# Design review: an antibody Fv against a tetracyclin repressor-like protein

The starting design is an antibody Fv modelled against a mostly helical face of a tetracyclin repressor-like C-terminal domain-containing protein from Rhodobacterales.

Target sequence: MTSERQAALDDMIEFAMEELLSGVPERQRTLVRRLAEKWAEEPALALAFALTSATEGIEDTFGSAAKIDPVVPLGYRLAALVSADIFAVQSMGQHPALAEDLLHFWRRVDPRFPRLI

Starting design: VH: EVQLLESGGGLVQPGGSLRLSCAASGFNFGDENMSWVRQAPGKGLEWVSSIYAGDGDIYYADSVKGRFTISRDNSKNTLYLQMNSLRAEDTAVYYCARLNTGSYPGQYTDEVWGQGTTVTVSS VL: QAVLTQPASLSASPGASASLTCTLRSGISVVIKYIYWYQQKPGSPPQYLLRYLSEKLKQQGSGVPSRFSGSKDASANAGILLISGLQSEDEADYYCMIGHNNAFVFGGGTKLTVL

This is the structural model for those sequences.
Amino acid sequence: MTSERQAALDDMIEFAMEELLSGVPERQRTLVRRLAEKWAEEPALALAFALTSATEGIEDTFGSAAKIDPVVPLGYRLAALVSADIFAVQSMGQHPALAEDLLHFWRRVDPRFPRLI
Amino acid sequence: EVQLLESGGGLVQPGGSLRLSCAASGFNFGDENMSWVRQAPGKGLEWVSSIYAGDGDIYYADSVKGRFTISRDNSKNTLYLQMNSLRAEDTAVYYCARLNTGSYPGQYTDEVWGQGTTVTVSS
Amino acid sequence: QAVLTQPASLSASPGASASLTCTLRSGISVVIKYIYWYQQKPGSPPQYLLRYLSEKLKQQGSGVPSRFSGSKDASANAGILLISGLQSEDEADYYCMIGHNNAFVFGGGTKLTVL
Repeated sequence: MTSERQAALDDMIEFAMEELLSGVPERQRTLVRRLAEKWAEEPALALAFALTSATEGIEDTFGSAAKIDPVVPLGYRLAALVSADIFAVQSMGQHPALAEDLLHFWRRVDPRFPRLI
Repeated sequence: EVQLLESGGGLVQPGGSLRLSCAASGFNFGDENMSWVRQAPGKGLEWVSSIYAGDGDIYYADSVKGRFTISRDNSKNTLYLQMNSLRAEDTAVYYCARLNTGSYPGQYTDEVWGQGTTVTVSS
Repeated sequence: QAVLTQPASLSASPGASASLTCTLRSGISVVIKYIYWYQQKPGSPPQYLLRYLSEKLKQQGSGVPSRFSGSKDASANAGILLISGLQSEDEADYYCMIGHNNAFVFGGGTKLTVL
């Protein structure tokens, strides 16, 4: 893994943590779309990795406070939904999928994140 | 004024027991996560145990699991540490603390630490 | 291997800056951790200085001067406490702390001497 790729992944993780911990429902709801827009040329799998890593960090750092806070189930649910859409995009022949491929998928095929989030 | 005051320290033989108390004032004790942190003479800080608000989860350092029991009485604004099967390495100043463990920005303002109570475990 | 590693001592001149490091064990990423910092003077309890996750997720302790600040060096897997404009009263022991596996873990501490 190159230093530039690792730095991008670290930035994505930090961004996901900031938005999950914002306490602002709109920032949480739009997180996946904004993550994909900001890092559109990164692999789509990096989005799932960033969401999972950020959520694990919150869960591990805050103990029982994180257990009663709905942000942890939300973060893992977002990662799972992104992973399902990565699978769908890659099953249509796009290998490896980029974050921009997910943006196209959501605008044209499954509007899950623009509307759900 | 926000205060924590520990008591119950003293000299005890190995294998003995002590119960530490921490009286809290100046904040809503029942809503706060509370912790014990100790410091052996000339050594660094070591977290001992935490109890989370609302009779929530309880956690212990591996070095004290099975020997120490943290508890709280919200009606008396008091945190406790029951220490059994004490060993020489348990000799330390024991601090009661309200640590800044909240998840979100703006949920915290500060930490509160007591002055500590000294426990000496010696033959 | 220790979860957090701090240098045992550091010296710096009055008016200069000191950069105190807190290195996390391999396998624990600094990126996802709040790094807490404490100052302790002899005979006194620790004093909370600040915690740092990111520039948007940081909190200064009440009454702690702004010359104390936190940051991270992700390539070194380390949290950093910067003390600028050092004063003689900054001579103290400094501890870092993280939450890890439902526990809190302190570093071994750094003795800062202001010469």

Numbering runs sequentially along each chain. Light-chain CDR-L1 stretches from target Asp10 and Ile13 across Met17 to Asp60, Thr61 and Phe62. CDR-L2 rests on target Glu14, Met17, Glu18 and Leu21, while CDR-L3 hydrogen-bonds to target Asp60. Heavy-chain CDR-H2 meets target Ser64 and Lys67, and CDR-H3 reaches target Leu21, Gly23, Phe62 and Asp69.

All structures and outcomes here are computed predictions, with no experimental test behind them. Each variant is made from, and compared with, the best design so far, called the template.

## 1. Heavy-chain Gly102Ser / light-chain Ile32Thr

Heavy-chain Gly102 grazes target Phe62. Light-chain Ile32 lies against target Met17 and Gly57, with a backbone hydrogen bond to Thr61. Computed binding goes up sharply, and this variant becomes the template.

The serine adds no clear contact, and the threonine keeps the same packing partners, though the backbone bond is not seen here. A smaller, more polar side chain may suit the helix surface near target Gly57, but neither edit is tested alone.

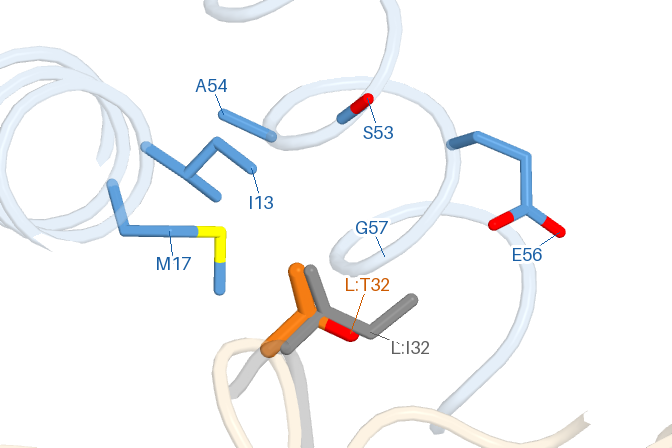
Light-chain Ile32Thr, with the old side chain in gray, the new one in orange, and target residues including Met17 and Gly57 in blue. Here and below, any dashes link polar atoms that lie close in one sampled model; some don't hold up in repeat predictions, and the text doesn't count them.

## 2. Heavy-chain Tyr104Met / light-chain Thr32Phe

Heavy-chain Tyr104 contacts target Leu21, Asp69 and Val71 and hydrogen-bonds to Asp69, while light-chain Thr32 sits on target Met17 and Gly57. The variant ranks far worse and is dropped.

No reliable pose emerges, so the new contacts are unknown. Methionine lacks the tyrosine's ring and hydroxyl, and phenylalanine may crowd the helix; either could be responsible.

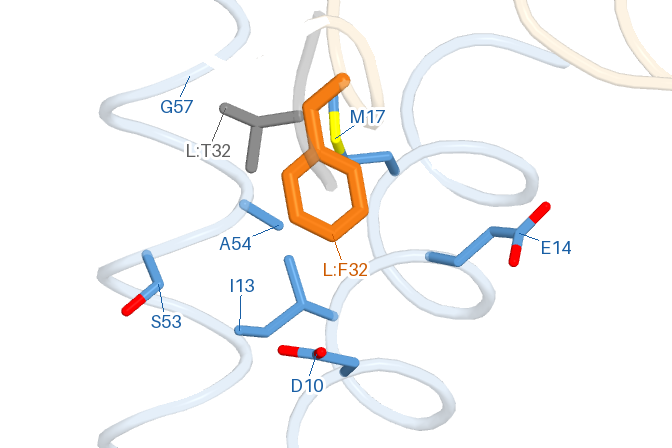
Light-chain Thr32Phe beside target Ile13, Met17, Ala54 and Gly57.

## 3. Light-chain Lys33Asn/Glu55Tyr

Light-chain Lys33 forms a salt bridge with target Asp60, and light-chain Glu55 only brushes target Glu18. The pair is predicted to be harmful, so the template stays.

The asparagine makes no steady contact, and light-chain His100 also loses its hydrogen bond to target Asp60. Since the tyrosine remains peripheral, the loss of partners for that carboxylate is the likelier cause.

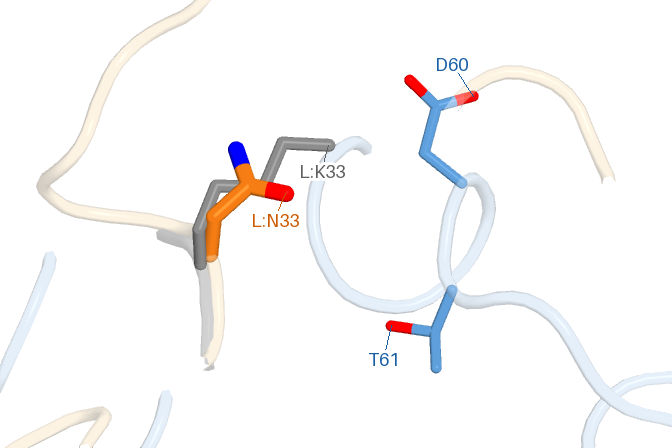
Light-chain Lys33Asn with target Asp60 and Thr61.

## 4. Light-chain Val31Tyr/Gly99Phe

Light-chain Val31 rests on target Asp10 and Ile13, and light-chain Gly99 just reaches target Thr61. These edits are predicted to destabilize the complex severely and are not kept.

The Fv cannot be placed with confidence. Two aromatic rings in place of small residues may exceed the available space, though their effects cannot be separated.

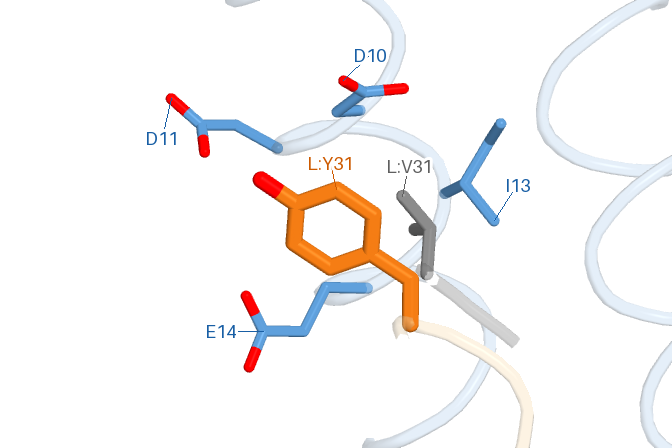
Light-chain Val31Tyr near target Asp10, Ile13 and Glu14.

## 5. Heavy-chain Tyr104Lys / light-chain Tyr36Leu

Heavy-chain Tyr104 spans target Leu21, Asp69 and Val71, and light-chain Tyr36 leans on target Phe62. Computed binding goes down, leaving the template unchanged.

Neither replacement holds a steady contact, although heavy-chain Pro105 now meets target Ser22. The lysine forms no salt bridge with target Asp69 despite its opposite charge. Lost aromatic packing at one or both sites probably explains the decline.

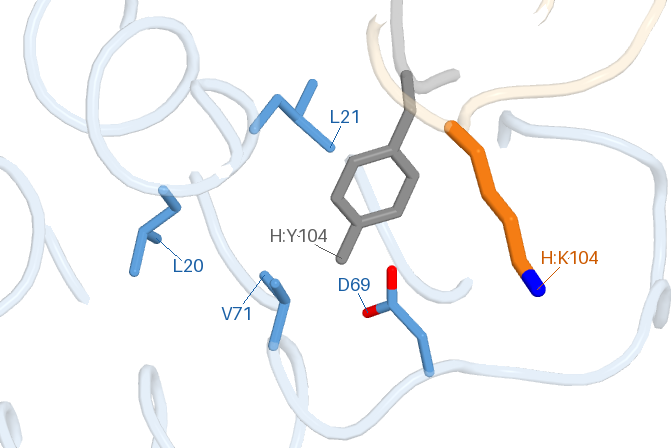
Heavy-chain Tyr104Lys with target Leu21, Asp69 and Val71.

## 6. Heavy-chain Gly54Lys

Heavy-chain Gly54 has no consistent contact with the target. The edit is predicted to be harmless, ranking about level with the template, and is not carried forward.

The lysine reaches target Ile68, heavy-chain Tyr59 settles against target Ser64, and heavy-chain Ser103 hydrogen-bonds to target Asp69. These added contacts bring no net gain, perhaps because ordering a long, flexible side chain has a cost.

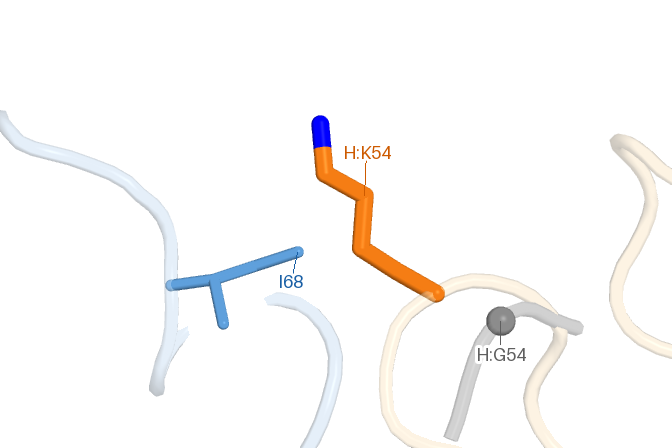
Heavy-chain Gly54Lys beside target Ile68.

## 7. Light-chain Leu57Lys

Light-chain Leu57 lies against target Glu18 and Leu21. This single edit is computed to be strongly unfavorable, and the leucine stays.

The lysine keeps both neighbors and adds a hydrogen bond to the backbone of target Leu21, but heavy-chain Tyr104 loses its packing against that residue. The likely problem is a charge partly buried at a hydrophobic spot where both antibody chains converge.

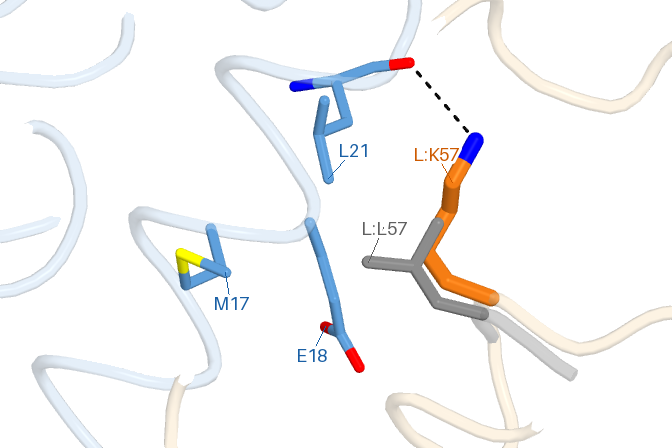
Light-chain Leu57Lys with target Met17, Glu18 and Leu21.

## 8. Light-chain Val31Leu

Light-chain Val31 touches target Asp10 and Ile13. With leucine there, the design ranks worse and is set aside.

The same contacts persist, and light-chain Lys33 gains a hydrogen bond to target Thr61, so contacts do not explain the result. The site may prefer valine's compact shape, which would also fit variant 4.

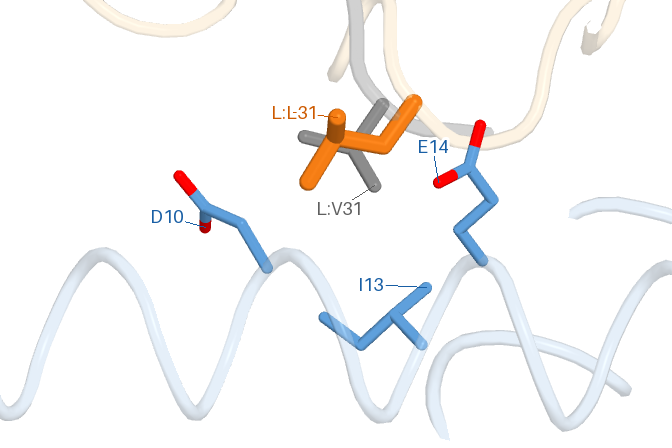
Light-chain Val31Leu beside target Asp10, Ile13 and Glu14.

## 9. Heavy-chain Thr101Leu / light-chain Thr32Ile

Heavy-chain Thr101 skims target Phe62. Light-chain Thr32, which here reverts to its starting residue, contacts target Met17 and Gly57. Computed binding goes down steeply, and both threonines are retained.

Both replacements keep their neighbors, and heavy-chain Tyr52 adds a contact with target Ala65, which leaves the drop unexplained. Read alongside variant 1, the result suggests that isoleucine suits light-chain position 32 poorly, although the leucine may contribute.

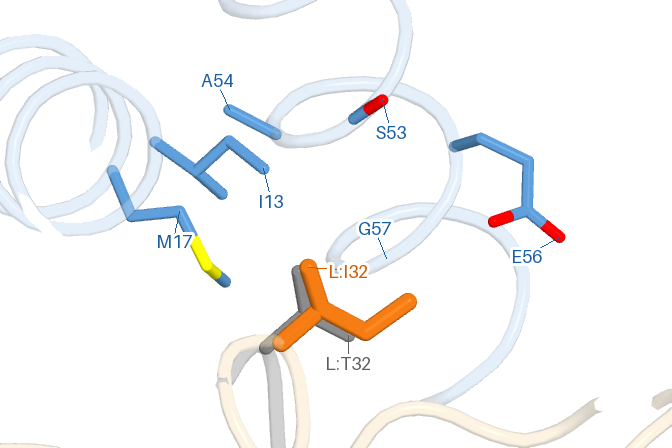
Light-chain Thr32Ile among target Met17, Ser53, Glu56 and Gly57.

## 10. Light-chain Gly99Val

Light-chain Gly99 makes only marginal contact with target Thr61. Computed binding is essentially unchanged, and the template keeps glycine.

The valine packs against target Thr61 and Phe62. There appears to be room for a modest side chain, but filling it brings no predicted benefit.

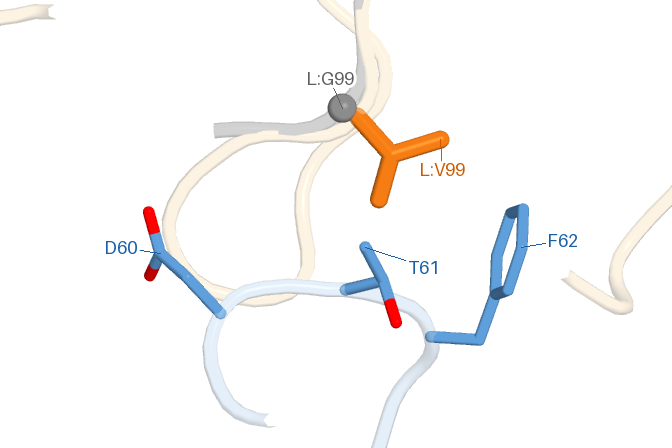
Light-chain Gly99Val with target Asp60, Thr61 and Phe62.

## 11. Heavy-chain Pro105Gly/Thr109Tyr

Heavy-chain Pro105 lightly touches target Leu21, while heavy-chain Thr109 has no regular target partner. The combination is computed to be unfavorable and is discarded.

Neither position gains a contact, though heavy-chain Ser103 picks up a hydrogen bond to target Asp69. The cause may lie within CDR-H3, where glycine could add flexibility or tyrosine could disturb the loop's base.

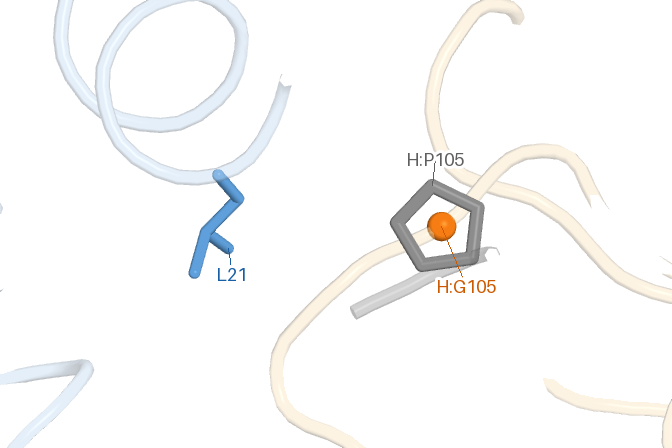
Heavy-chain Pro105Gly near target Leu21.

## 12. Heavy-chain Thr101Val / light-chain Glu55Lys

Heavy-chain Thr101 and light-chain Glu55 make glancing contact with target Phe62 and Glu18, respectively. The variant ranks about the same as the template and is not adopted.

Both contacts remain slight. Valine is close to threonine in shape, and the lysine probably engages target Glu18 too little for the charge reversal to matter.

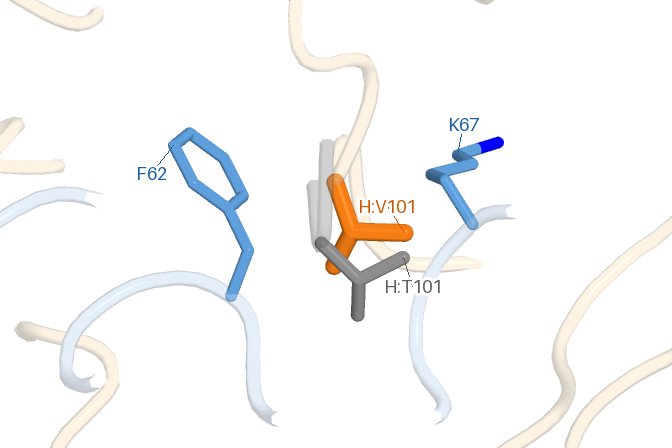
Heavy-chain Thr101Val with target Phe62 and Lys67.

## 13. Heavy-chain Glu32Ser/Asp55Thr

Heavy-chain Glu32 makes no lasting target contact, and heavy-chain Asp55 sits at the fringe of target Lys67. The edits are predicted to be helpful, and both enter the template.

The threonine hydrogen-bonds to target Ser64 and lies along Lys67, while the serine stays unengaged. The heavy-chain Tyr59 and Ser103 contacts from variant 6 also return, though they brought no gain there. The threonine is thus the more plausible contributor, but removing either negative charge could help against this acidic target.

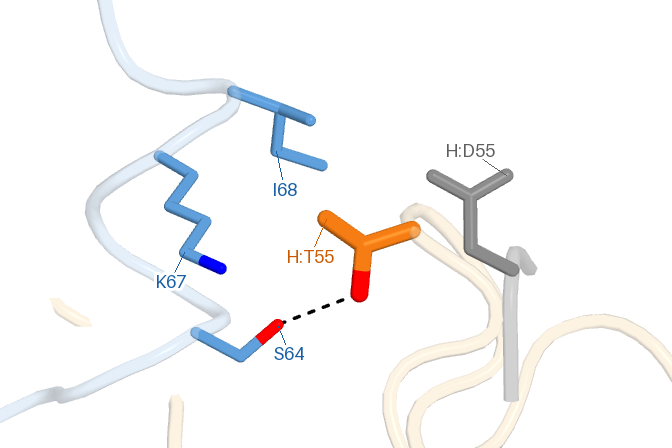
Heavy-chain Asp55Thr beside target Ser64, Lys67 and Ile68.

## 14. Light-chain Leu57Ile

Light-chain Leu57 still rests on target Glu18 and Leu21. Exchanging it for its isomer is predicted to destabilize the complex, so the template stands.

Isoleucine touches the same residues, and the contacts offer no clear cause. Branching closer to the backbone may fit less snugly. Together with variant 7, this suggests that both shape and hydrophobicity matter here.

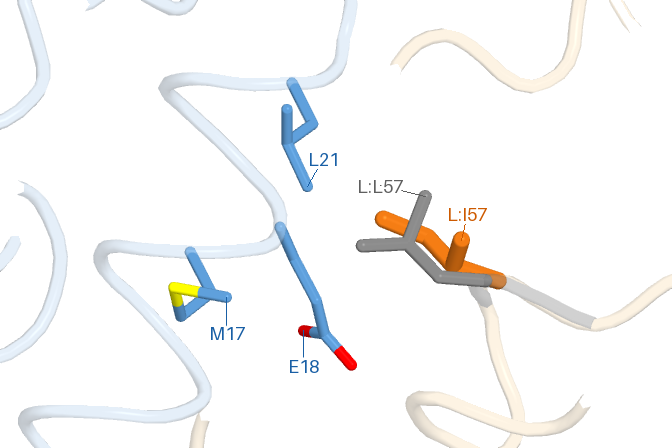
Light-chain Leu57Ile with target Met17, Glu18 and Leu21.

## 15. Heavy-chain Ser103Ile

Heavy-chain Ser103 contacts target Phe62 and hydrogen-bonds to Asp69. Computed binding goes up, and the edit joins the template.

Isoleucine gives up the hydrogen bond but packs against target Phe62, Ala65 and Asp69, and heavy-chain Thr55 now touches target Ile68. Covering more nonpolar surface probably outweighs a polar bond that water can replace.

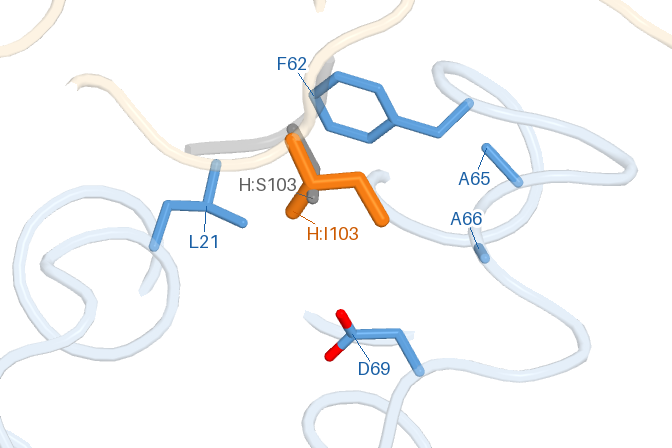
Heavy-chain Ser103Ile among target Phe62, Ala65, Ala66 and Asp69.

## 16. Heavy-chain Pro105Trp / light-chain Thr32Asn

Heavy-chain Pro105 grazes target Leu21 and Ser22. Light-chain Thr32 sits on target Met17 and Gly57 and, in this template, makes a backbone hydrogen bond to Thr61. The pair is predicted to be roughly neutral and is not carried forward.

The tryptophan forms a backbone-to-backbone hydrogen bond with target Leu21. The asparagine keeps the packing, loses the Thr61 bond, and hydrogen-bonds to target Glu56 and the Ser53 backbone. Light-chain Tyr34 gains contact with target Thr61, while heavy-chain Thr55 leaves target Ile68. Gains and losses may cancel, and the result is consistent with light-chain position 32 accepting small polar residues.

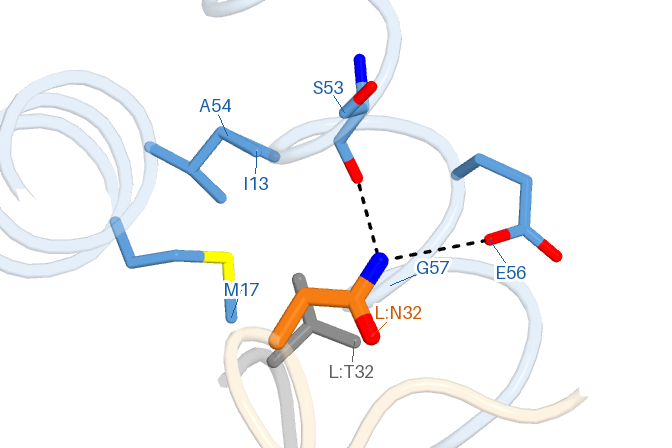
Light-chain Thr32Asn with target Met17, Ser53, Glu56 and Gly57.

## The best design and what the target wants

Variant 15 is the best overall and ranks far better than the start, with a confidently predicted interface. It carries heavy-chain Glu32Ser/Asp55Thr/Gly102Ser/Ser103Ile and light-chain Ile32Thr.

Final design: VH: EVQLLESGGGLVQPGGSLRLSCAASGFNFGDSNMSWVRQAPGKGLEWVSSIYAGTGDIYYADSVKGRFTISRDNSKNTLYLQMNSLRAEDTAVYYCARLNTSIYPGQYTDEVWGQGTTVTVSS VL: QAVLTQPASLSASPGASASLTCTLRSGISVVTKYIYWYQQKPGSPPQYLLRYLSEKLKQQGSGVPSRFSGSKDASANAGILLISGLQSEDEADYYCMIGHNNAFVFGGGTKLTVL

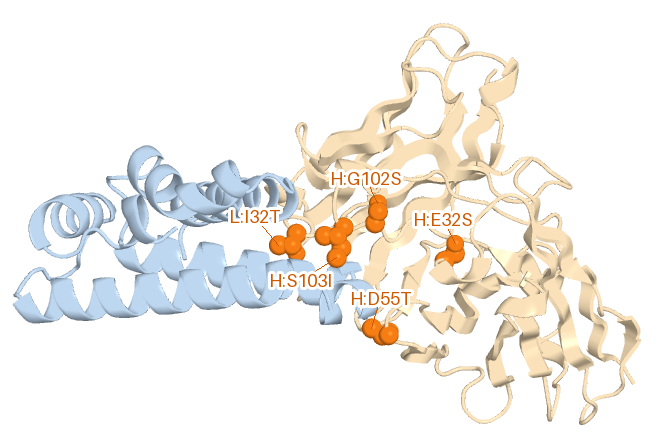
The whole final complex, with the target in pale blue, the binder in pale orange, and side chains that differ from the start as orange spheres.

The predictions favor well-fitted hydrophobic packing. Single edits give the clearest evidence: heavy-chain Ile103 against target Phe62 and Ala65, light-chain Leu57 against target Glu18 and Leu21, and light-chain Val31 against target Asp10 and Ile13.

Paired edits, with less certainty, favor a small polar residue at light-chain position 32 and a lysine at light-chain position 33, which joins light-chain His100 and Asn101 around target Asp60. They also support keeping the aromatic heavy-chain Tyr104 and light-chain Tyr36, and placing a neutral hydrogen-bonding residue at heavy-chain position 55, beside target Ser64.

The predictions argue against extra bulk at light-chain position 31, larger hydrophobic residues at light-chain position 32, and lysine or even isoleucine at light-chain position 57. Added contacts at heavy-chain position 54 and light-chain position 99 leave computed binding level, so a new contact alone is weak grounds for keeping an edit.